# Designing a minibinder against a Staphylococcus N-acetyltransferase

The target is an N-acetyltransferase from Staphylococcus.

Target sequence: MQNLENIISQYKDKWINVHLSAIDTNDDFYLFTTLHDNSDDYYTNIGHLGIKYEGNSKWKIIDFEIDRQYRGQSYGAAMFAEALGGIAKLNDTENVYLYGDISSVYIENQNSYKNVKETIGYKKLKRFYLNLGFTLKDDTRFYKQTSISAIPDWQNSIRYAIEIKDLKLEIAFKDIVLETYEKTIHLMQSDFFGRYLLKKIRNRKS

Starting binder sequence: MTVEEAEKAKKAVLRFLKKQINEVEANMGDDDEELKDLFLFLEKVYFRAILGFFQLIAYLRKQEAKQ

Modelled complex:
């Protein structure tokens, strides 16, 4: 049994666990969220989000990573929406300030790159945080000033965006399948016409 | 390894990492991008250590409860 309260939810076939109290031995307080293949797996994770409470209603995103094979499937946005619920439960004033930094350490091949901002990795991280609703200050700092009472609306906006994305992907998949069927039917009709013509020629016995 | 041993290892690792973080923070200026990147990296490592030990200790507590 975990020694503190957790919030457990499900998104698709994965489980999201928000750990509401994780105090280190140096009196730092972290809110962390983990993504799992199984509802009863407490020993590993396939994604994590670490948010440090810095005091004075200020929360810093320290680390946010999902295993590569699960990226691009809205698990990050789903995890963040649940993490906001944890902040709302734990924050002791109405005001909430949430921020973080896009670091060159998070961006592939940055050691040999003069302009990190031109990398695909940076652009993906920037888009991700902007889509969650953050404001980007300069090219590195993202932030949002909000309130406990506004967090449910923020959670819902993320969840609606996920639903819309999932529906768009389903529609795009169905369009590809339909196009494939149409091409297949066209090929079969051409083949049937060819075989029909051959059968007609042979029946003449000319 | 026991829960007690894991808790001791956690304390030692986090103390060491926090010392490194504090030293980097004390020496970095507003325009020192290398030290800022190192600071952000060390913060990441520190959090991952917390998470790793949390999960390890949860496993060890389950094993001890089987006895």
């Amino acid at each position: 049994m975990q020694n503190l309260e957790n919030i457990i939810s499900q998104y698709k076939d994965k489980w999201i666990n928000v750990h509401l109290s994780a105090i280190d031995t140096n009196d730092d307080f972290y809110l962390f969220t983990t993504l799992h293949d199984n509802s009863d797996d407490y020993y590993t994770n396939i994604g994590h989000l670490g948010i440090k409470y810095e005091g004075n209603s200020k929360w810093k995103i320290i680390d946010f990573e999902i295993d590569r094979q699960y990226r691009g499937q809205s698990y990050g946005a789903a995890m963040f929406a649940e993490a906001l619920g944890g902040i709302a439960k734990l924050n002791d004033t109405e005001n909430v300030y949430l921020y973080g930094d896009i670091s060159s350490v998070y961006i592939e091949n940055q050691n040999s790159y003069k302009n990190v901002k031109e990398t695909i990795g940076y652009k993906k991280l920037k888009r991700f945080y902007l889509n969650l609703g953050f404001t980007l200050k300069d090219d590195t700092r993202f932030y949002k000033q909000t309130s406990i009472s506004a967090i449910p609306d923020w959670q819902n906006s993320i969840r609606y965006a996920i639903e819309i994305k999932d529906l768009k992907l389903e529609i795009a998949f169905k369009d590809i399948v339909l196009e494939t069927y149409e091409k297949t039917i066209h090929l079969m009709q051409s083949d049937f016409f060819g075989r029909y013509l051959l059968k007609k020629i042979r029946n003449r016995k000319s | 390894m026991t829960v007690e041993e894991a808790e001791k290892a956690k304390k030692a690792v986090l103390r060491f990492l926090k010392k490194q973080i504090n030293e980097v923070e004390a020496n970095m200026g507003d325009d020192d991008e290398e030290l800022k990147d190192l600071f952000l990296f060390l913060e990441k490592v520190y959090f991952r250590a917390i998470l790793g030990f949390f999960q390890l200790i949860a496993y060890l507590r389950k094993q001890e409860a089987k006895q």

All structures and outcomes here are computed predictions, and none has been confirmed by experiment.

## The edges of the interface

Q: What do K10E, K18L and Y59H do to the starting binder, our first incumbent? Binder K10 has no steady target contact. K18 rests on target N26 and forms a salt bridge with D28, close to K52, while binder Y59 lies against target Y43.

A: They are predicted to diminish binding sharply, leaving no reliable bound pose. Leucine cannot keep the salt bridge and histidine offers a smaller ring, so either could contribute.

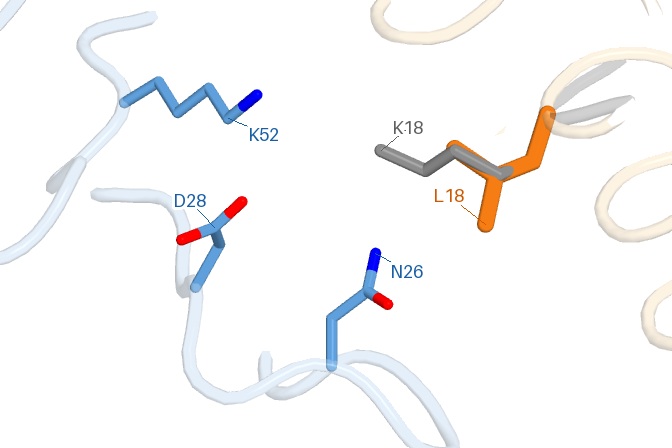
K18L beside target N26, D28 and K52, with the old side chain gray, the new one orange and target residues blue. These views use one predicted model apiece and draw its polar contacts as dashes; the text goes by what most predictions agree on, which may be fewer bonds.

Q: How does a candidate with E43K and F54I fare? Binder E43 pairs with target K60 and touches I62, near the target's acidic E54. Binder F54 sits against target Q2, H19 and F32.

A: Predicted binding is greatly diminished, and the binder's placement becomes uncertain. Lysine may repel target K60, and isoleucine cannot reproduce a flat aromatic face.

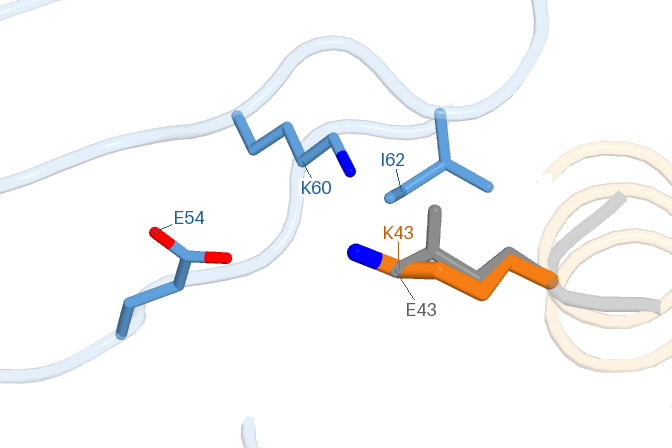
E43K overlaid on the incumbent's pose, with target E54, K60 and I62.

Q: What about R15Q with Y59Q? Binder R15 has no lasting partner on the target, while Y59 leans on target Y43.

A: This pair is predicted to diminish binding severely, with no dependable complex. Losing the ring against Y43 is a plausible cause, though removing the arginine's charge could matter too.

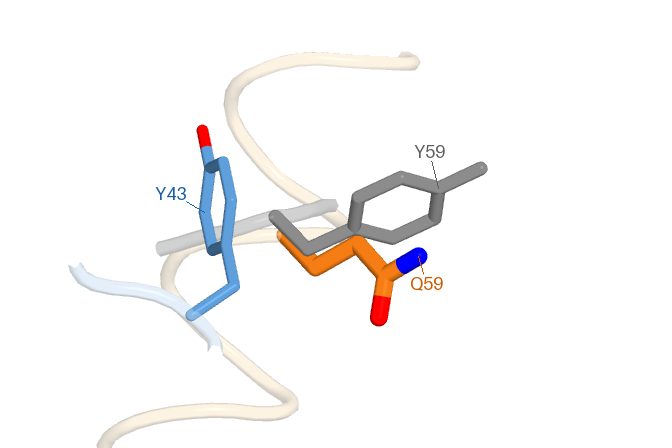
Y59Q next to target Y43.

## The target's strands and nearby loops

Q: What follows from L51H and A58Y? Binder L51 nestles among target F32, T34 and H48, and binder A58 touches target Y43.

A: Modelled binding diminishes steeply, and no clear pose emerges. Polar histidine may suit the leucine's niche poorly, or tyrosine may be too bulky for the alanine's space.

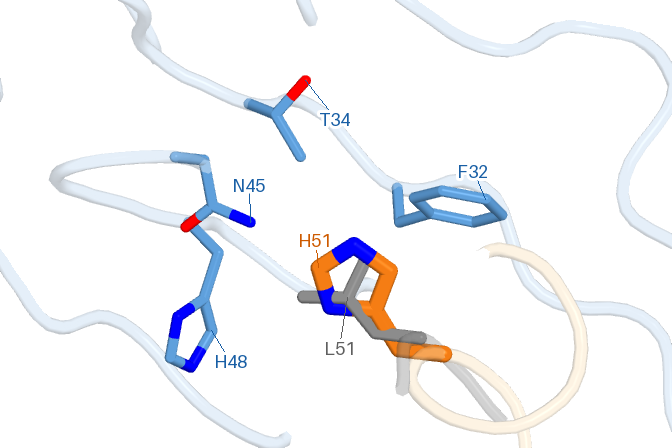
L51H among target F32, T34, N45 and H48.

Q: How do Y46F and R48V compare with the incumbent? Binder Y46 hydrogen-bonds to target D24 and N26 and touches Y30. Binder R48 forms salt bridges with target D63 and E65.

A: They are predicted to diminish binding greatly, and the candidate cannot be placed with confidence. Both edits remove polar groups, a hydroxyl and a positive charge, that probably help position the helix.

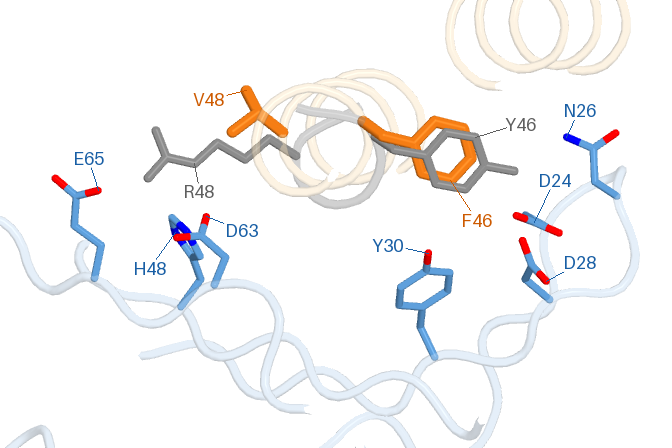
Y46F and R48V overlaid on the incumbent's pose, near target D24, N26, Y30, D63 and E65.

Q: What happens with E43R, K44N and F54Y? Binder E43 pairs with target K60, binder K44 lies along target D63 and Y106, and binder F54 meets target Q2, H19 and F32.

A: The result is much diminished predicted binding, without a trustworthy pose. A positive charge facing target K60 is again a suspect, but the other edits cannot be cleared.

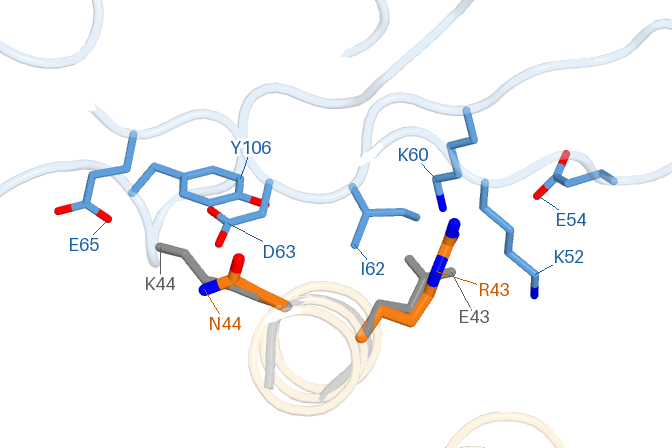
K44N and E43R overlaid on the incumbent's pose, near target K60, I62, D63 and Y106.

Q: And L40A with K44Q? Binder L40 covers target D101 and S103, while K44 contacts target D63 and Y106.

A: These edits are predicted to diminish binding heavily, leaving the arrangement unresolved. Alanine offers less packing surface, and glutamine removes a positive charge that may complement D63.

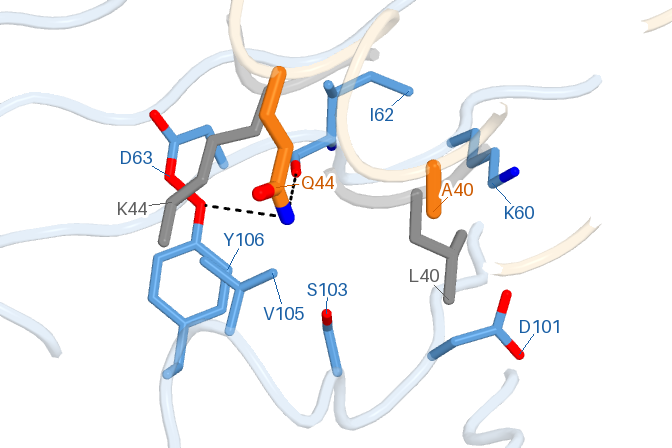
K44Q and L40A near target D63, D101, S103 and Y106.

Q: Where do L17I, L40E and Y46H lead? Binder L17 makes no consistent target contact, and L40 rests on target D101 and S103. Binder Y46 hydrogen-bonds to target D24 and N26 and lies against Y30.

A: The candidate is predicted to diminish binding, though it keeps a pose. Binder I17 still has no steady partner, and H46 hydrogen-bonds to target Y30. Binder E40 forms a salt bridge with target K60 but sits near the like-charged D101. Elsewhere, binder E43 gains a salt bridge with target K52, while binder D37 and F41 lose target S104 and V105, respectively. Repulsion from D101 may be loosening this end of the helix.

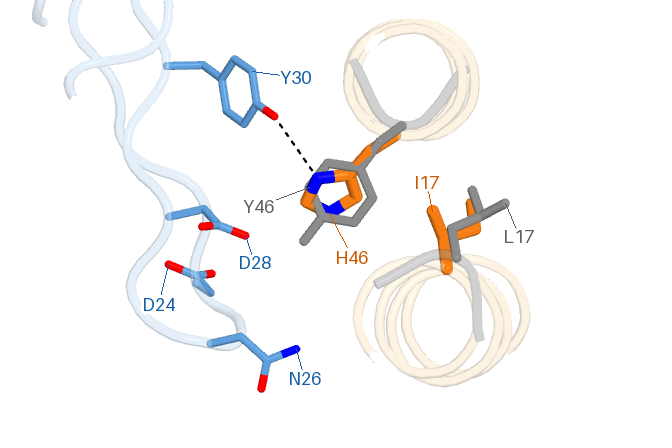
Y46H and L17I, shown with target D24, N26, D28 and Y30.

Q: What is the effect of K18N, E43V and F47H? Binder K18 and E43 pair with target D28 and K60, respectively. Binder F47 lies across target Y30, F32, H48, L49, G50 and D63.

A: Binding is predicted to diminish drastically, with no convincing pose. Histidine may be too polar for the phenylalanine's broad seat, and neither of the other replacements can form a salt bridge.

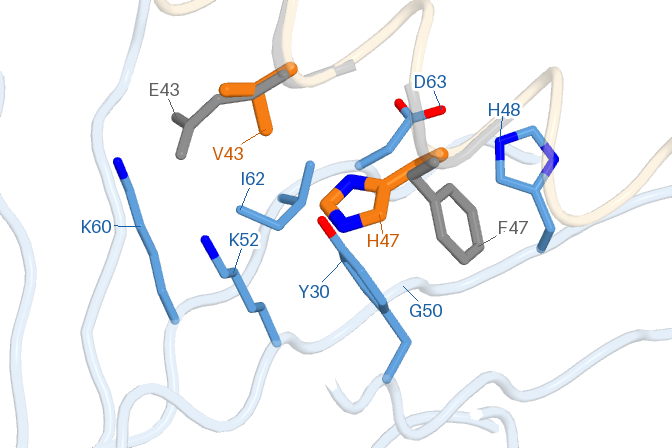
F47H and E43V overlaid on the incumbent's pose, near target Y30, H48, G50, K60 and D63.

Q: How do R48Y and Q55S play out? Binder R48 pairs with target D63 and E65. Binder Q55 touches target Y43 and T44 and hydrogen-bonds to N45.

A: Together they strongly diminish computed binding, and the binder finds no definite position. Tyrosine lacks the charge to match the acids, and serine is probably too short to reach the target loop.

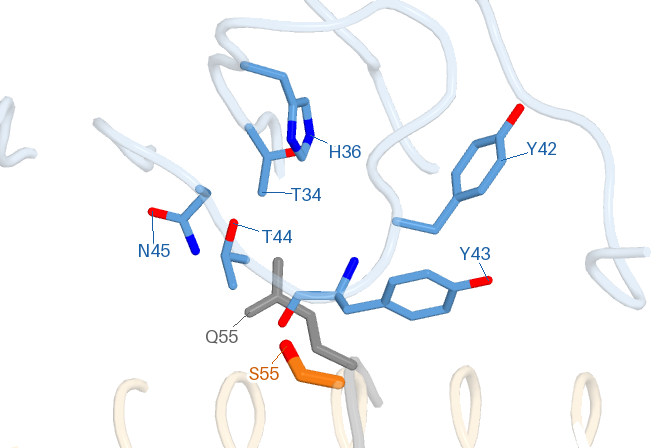
Q55S overlaid on the incumbent's pose, near target Y42, Y43, T44 and N45.

Q: What comes of F41A, K44E and L51F? Binder F41 touches target V105, binder K44 contacts target D63 and Y106, and binder L51 meets target F32, T34 and H48.

A: Predicted binding diminishes by a wide margin, and the new contacts cannot be read reliably. Glutamate beside D63 could be repulsive, alanine could uncover V105, and phenylalanine could crowd the leucine's niche.

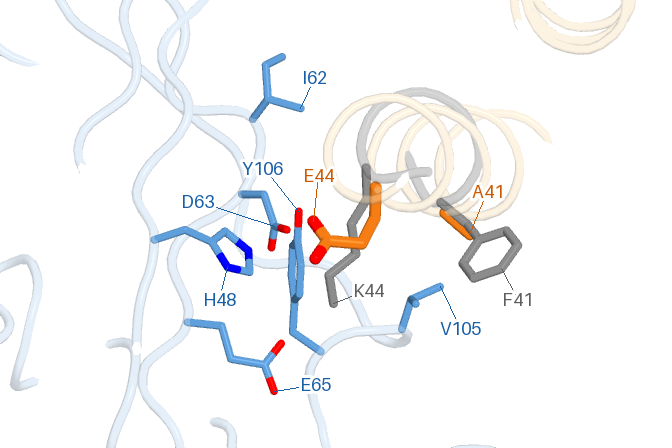
K44E and F41A overlaid on the incumbent's pose, near target D63, E65, V105 and Y106.

## The binder's connecting loop and flanking helices

Q: What does a candidate with D31G and Y46H do? Binder D31 sits in a loop without steady target contact. Binder Y46 hydrogen-bonds to target D24 and N26 and rests on Y30.

A: It is predicted to boost binding and becomes the incumbent, so both edits carry forward. Binder G31 has no steady partner either, while H46 both hydrogen-bonds to and lies against target Y30. The smaller polar ring may fit better there, or glycine may ease the turn between the helices. Y46H also appears in the earlier candidate with L17I and L40E, so the accompanying edits matter, and histidine alone cannot take the credit.

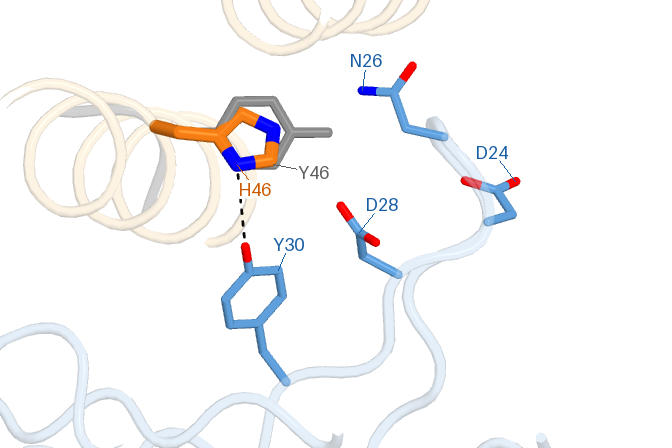
Y46H beside target D24, N26, D28 and Y30.

Q: How does this incumbent respond to K11T, E43Y and K62L? Binder K11 grazes target T25, and E43 pairs with target K60 and touches I62. Binder K62 lies against and hydrogen-bonds to target Y43.

A: The edits are predicted to diminish binding sharply, with no settled pose. Losing the K60 salt bridge or the hydrogen bond to target Y43 could explain it.

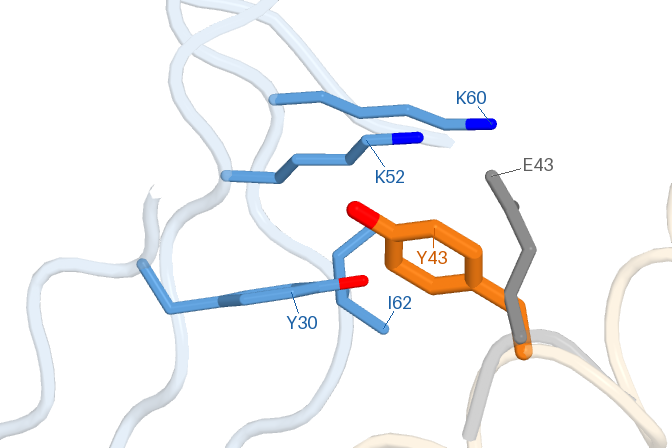
E43Y overlaid on the incumbent's pose, with target Y30, K52, K60 and I62.

Q: What about R15L and L40Y? Binder R15 only brushes target N26, and L40 sits on target D101 and S103.

A: Modelled binding is greatly diminished, although a pose remains. Binder L15 still brushes N26, and Y40 hydrogen-bonds to target D101 while touching S103 and V105. Meanwhile, binder K44 loses target Y106 and binder F47 loses target L49. The larger ring may nudge the helix, but these contacts do not readily explain so large a drop.

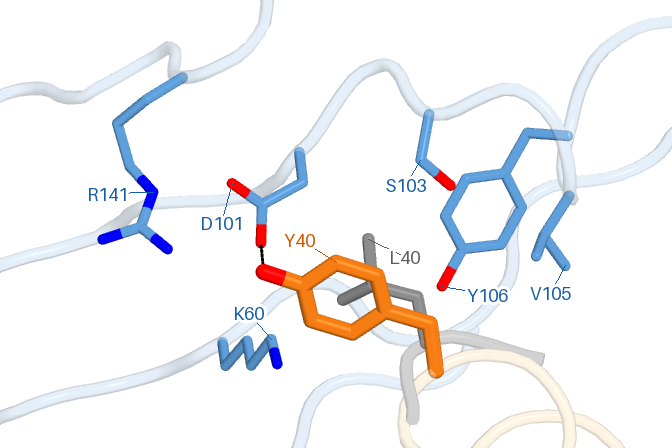
L40Y near target D101, S103, V105 and Y106.

## Around target D63 and Y30

Q: What do N27K, K44R and I50F bring? Binder N27 has no regular target contact, and K44 lies along target D63 and Y106. Binder I50 touches target I23 and Y30.

A: They boost predicted binding, and all three pass into the new incumbent. Binder K27 remains without a steady partner. R44 keeps the lysine's contacts and adds a salt bridge with target D63. Binder F50 spreads over target A22, Y30 and F32, although binder L51 loses target T34. Arginine's reach toward the acid and phenylalanine's fit against aromatic rings are both plausible reasons, but no candidate separates them.

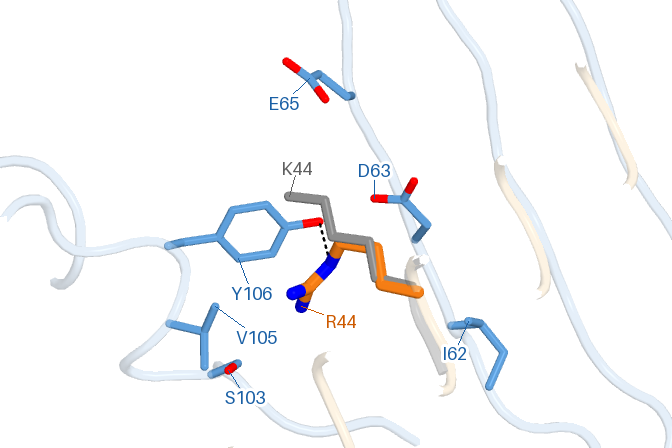
K44R near target I62, D63, E65 and Y106.

Q: How do E43P, R48E and F50T fare? Binder E43 pairs with target K60, binder R48 with target D63 and E65, and binder F50 covers target A22, Y30 and F32.

A: This candidate is predicted to diminish binding severely and has no reliable pose. Proline may disrupt the helix, glutamate would face like charges, and threonine would give up the aromatic packing.

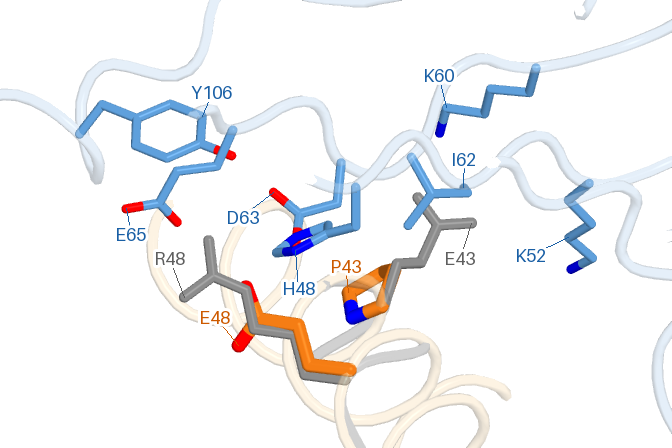
R48E and E43P overlaid on the incumbent's pose, near target K60, I62, D63 and E65.

## The whole interface

The best design carries N27K, D31G, K44R, Y46H and I50F. Together they are predicted to boost binding greatly over the start, with a confidently modelled interface.

Final binder sequence: MTVEEAEKAKKAVLRFLKKQINEVEAKMGDGDEELKDLFLFLERVHFRAFLGFFQLIAYLRKQEAKQ

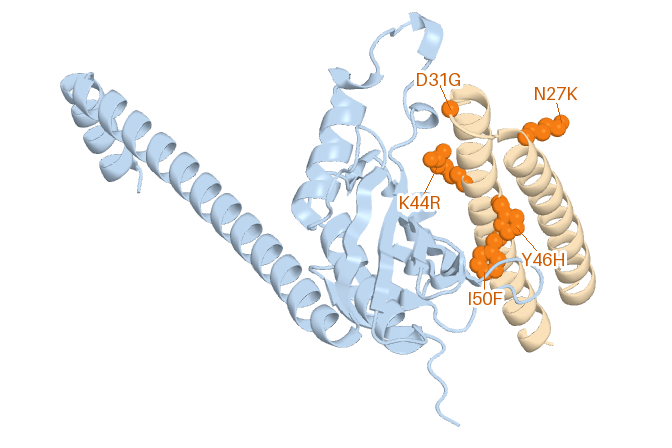
The final complex, with the target pale blue, the binder pale orange and side chains that differ from the start as orange spheres.

The predictions favor a binder whose second helix lays a hydrophobic face across the target's strands. Binder F47, F50, L51 and F54 form that face, covering a patch that includes target H19, Y30, F32 and H48. Beside it, the favored design matches charges: binder R44 and R48 face the acidic patch of target D63 and E65, binder E43 faces target K60, and binder K18 and K36 pair with target D28 and D101, respectively. Binder H46 supplies a polar ring that hydrogen-bonds to target D28 and Y30.

At one end of the helix, the favored residues are a medium-sized hydrophobic L40 over target D101 and S103, an aromatic F41 on target V105, and D37 hydrogen-bonding to target S104. At the other, binder Q55 reaches target T44 and N45 with its amide, while a small A58, an aromatic Y59 and a long K62 surround target Y43.

The predictions disfavor candidates that remove the charge at binder 18, 43 or 48, put a neutral or acidic residue at 44, or make 47, 50 or 51 polar. The same goes for those that replace L40, F54 or Y59. Every candidate combines edits, so these preferences are inferences about individual positions, best supported where different substitutions point the same way.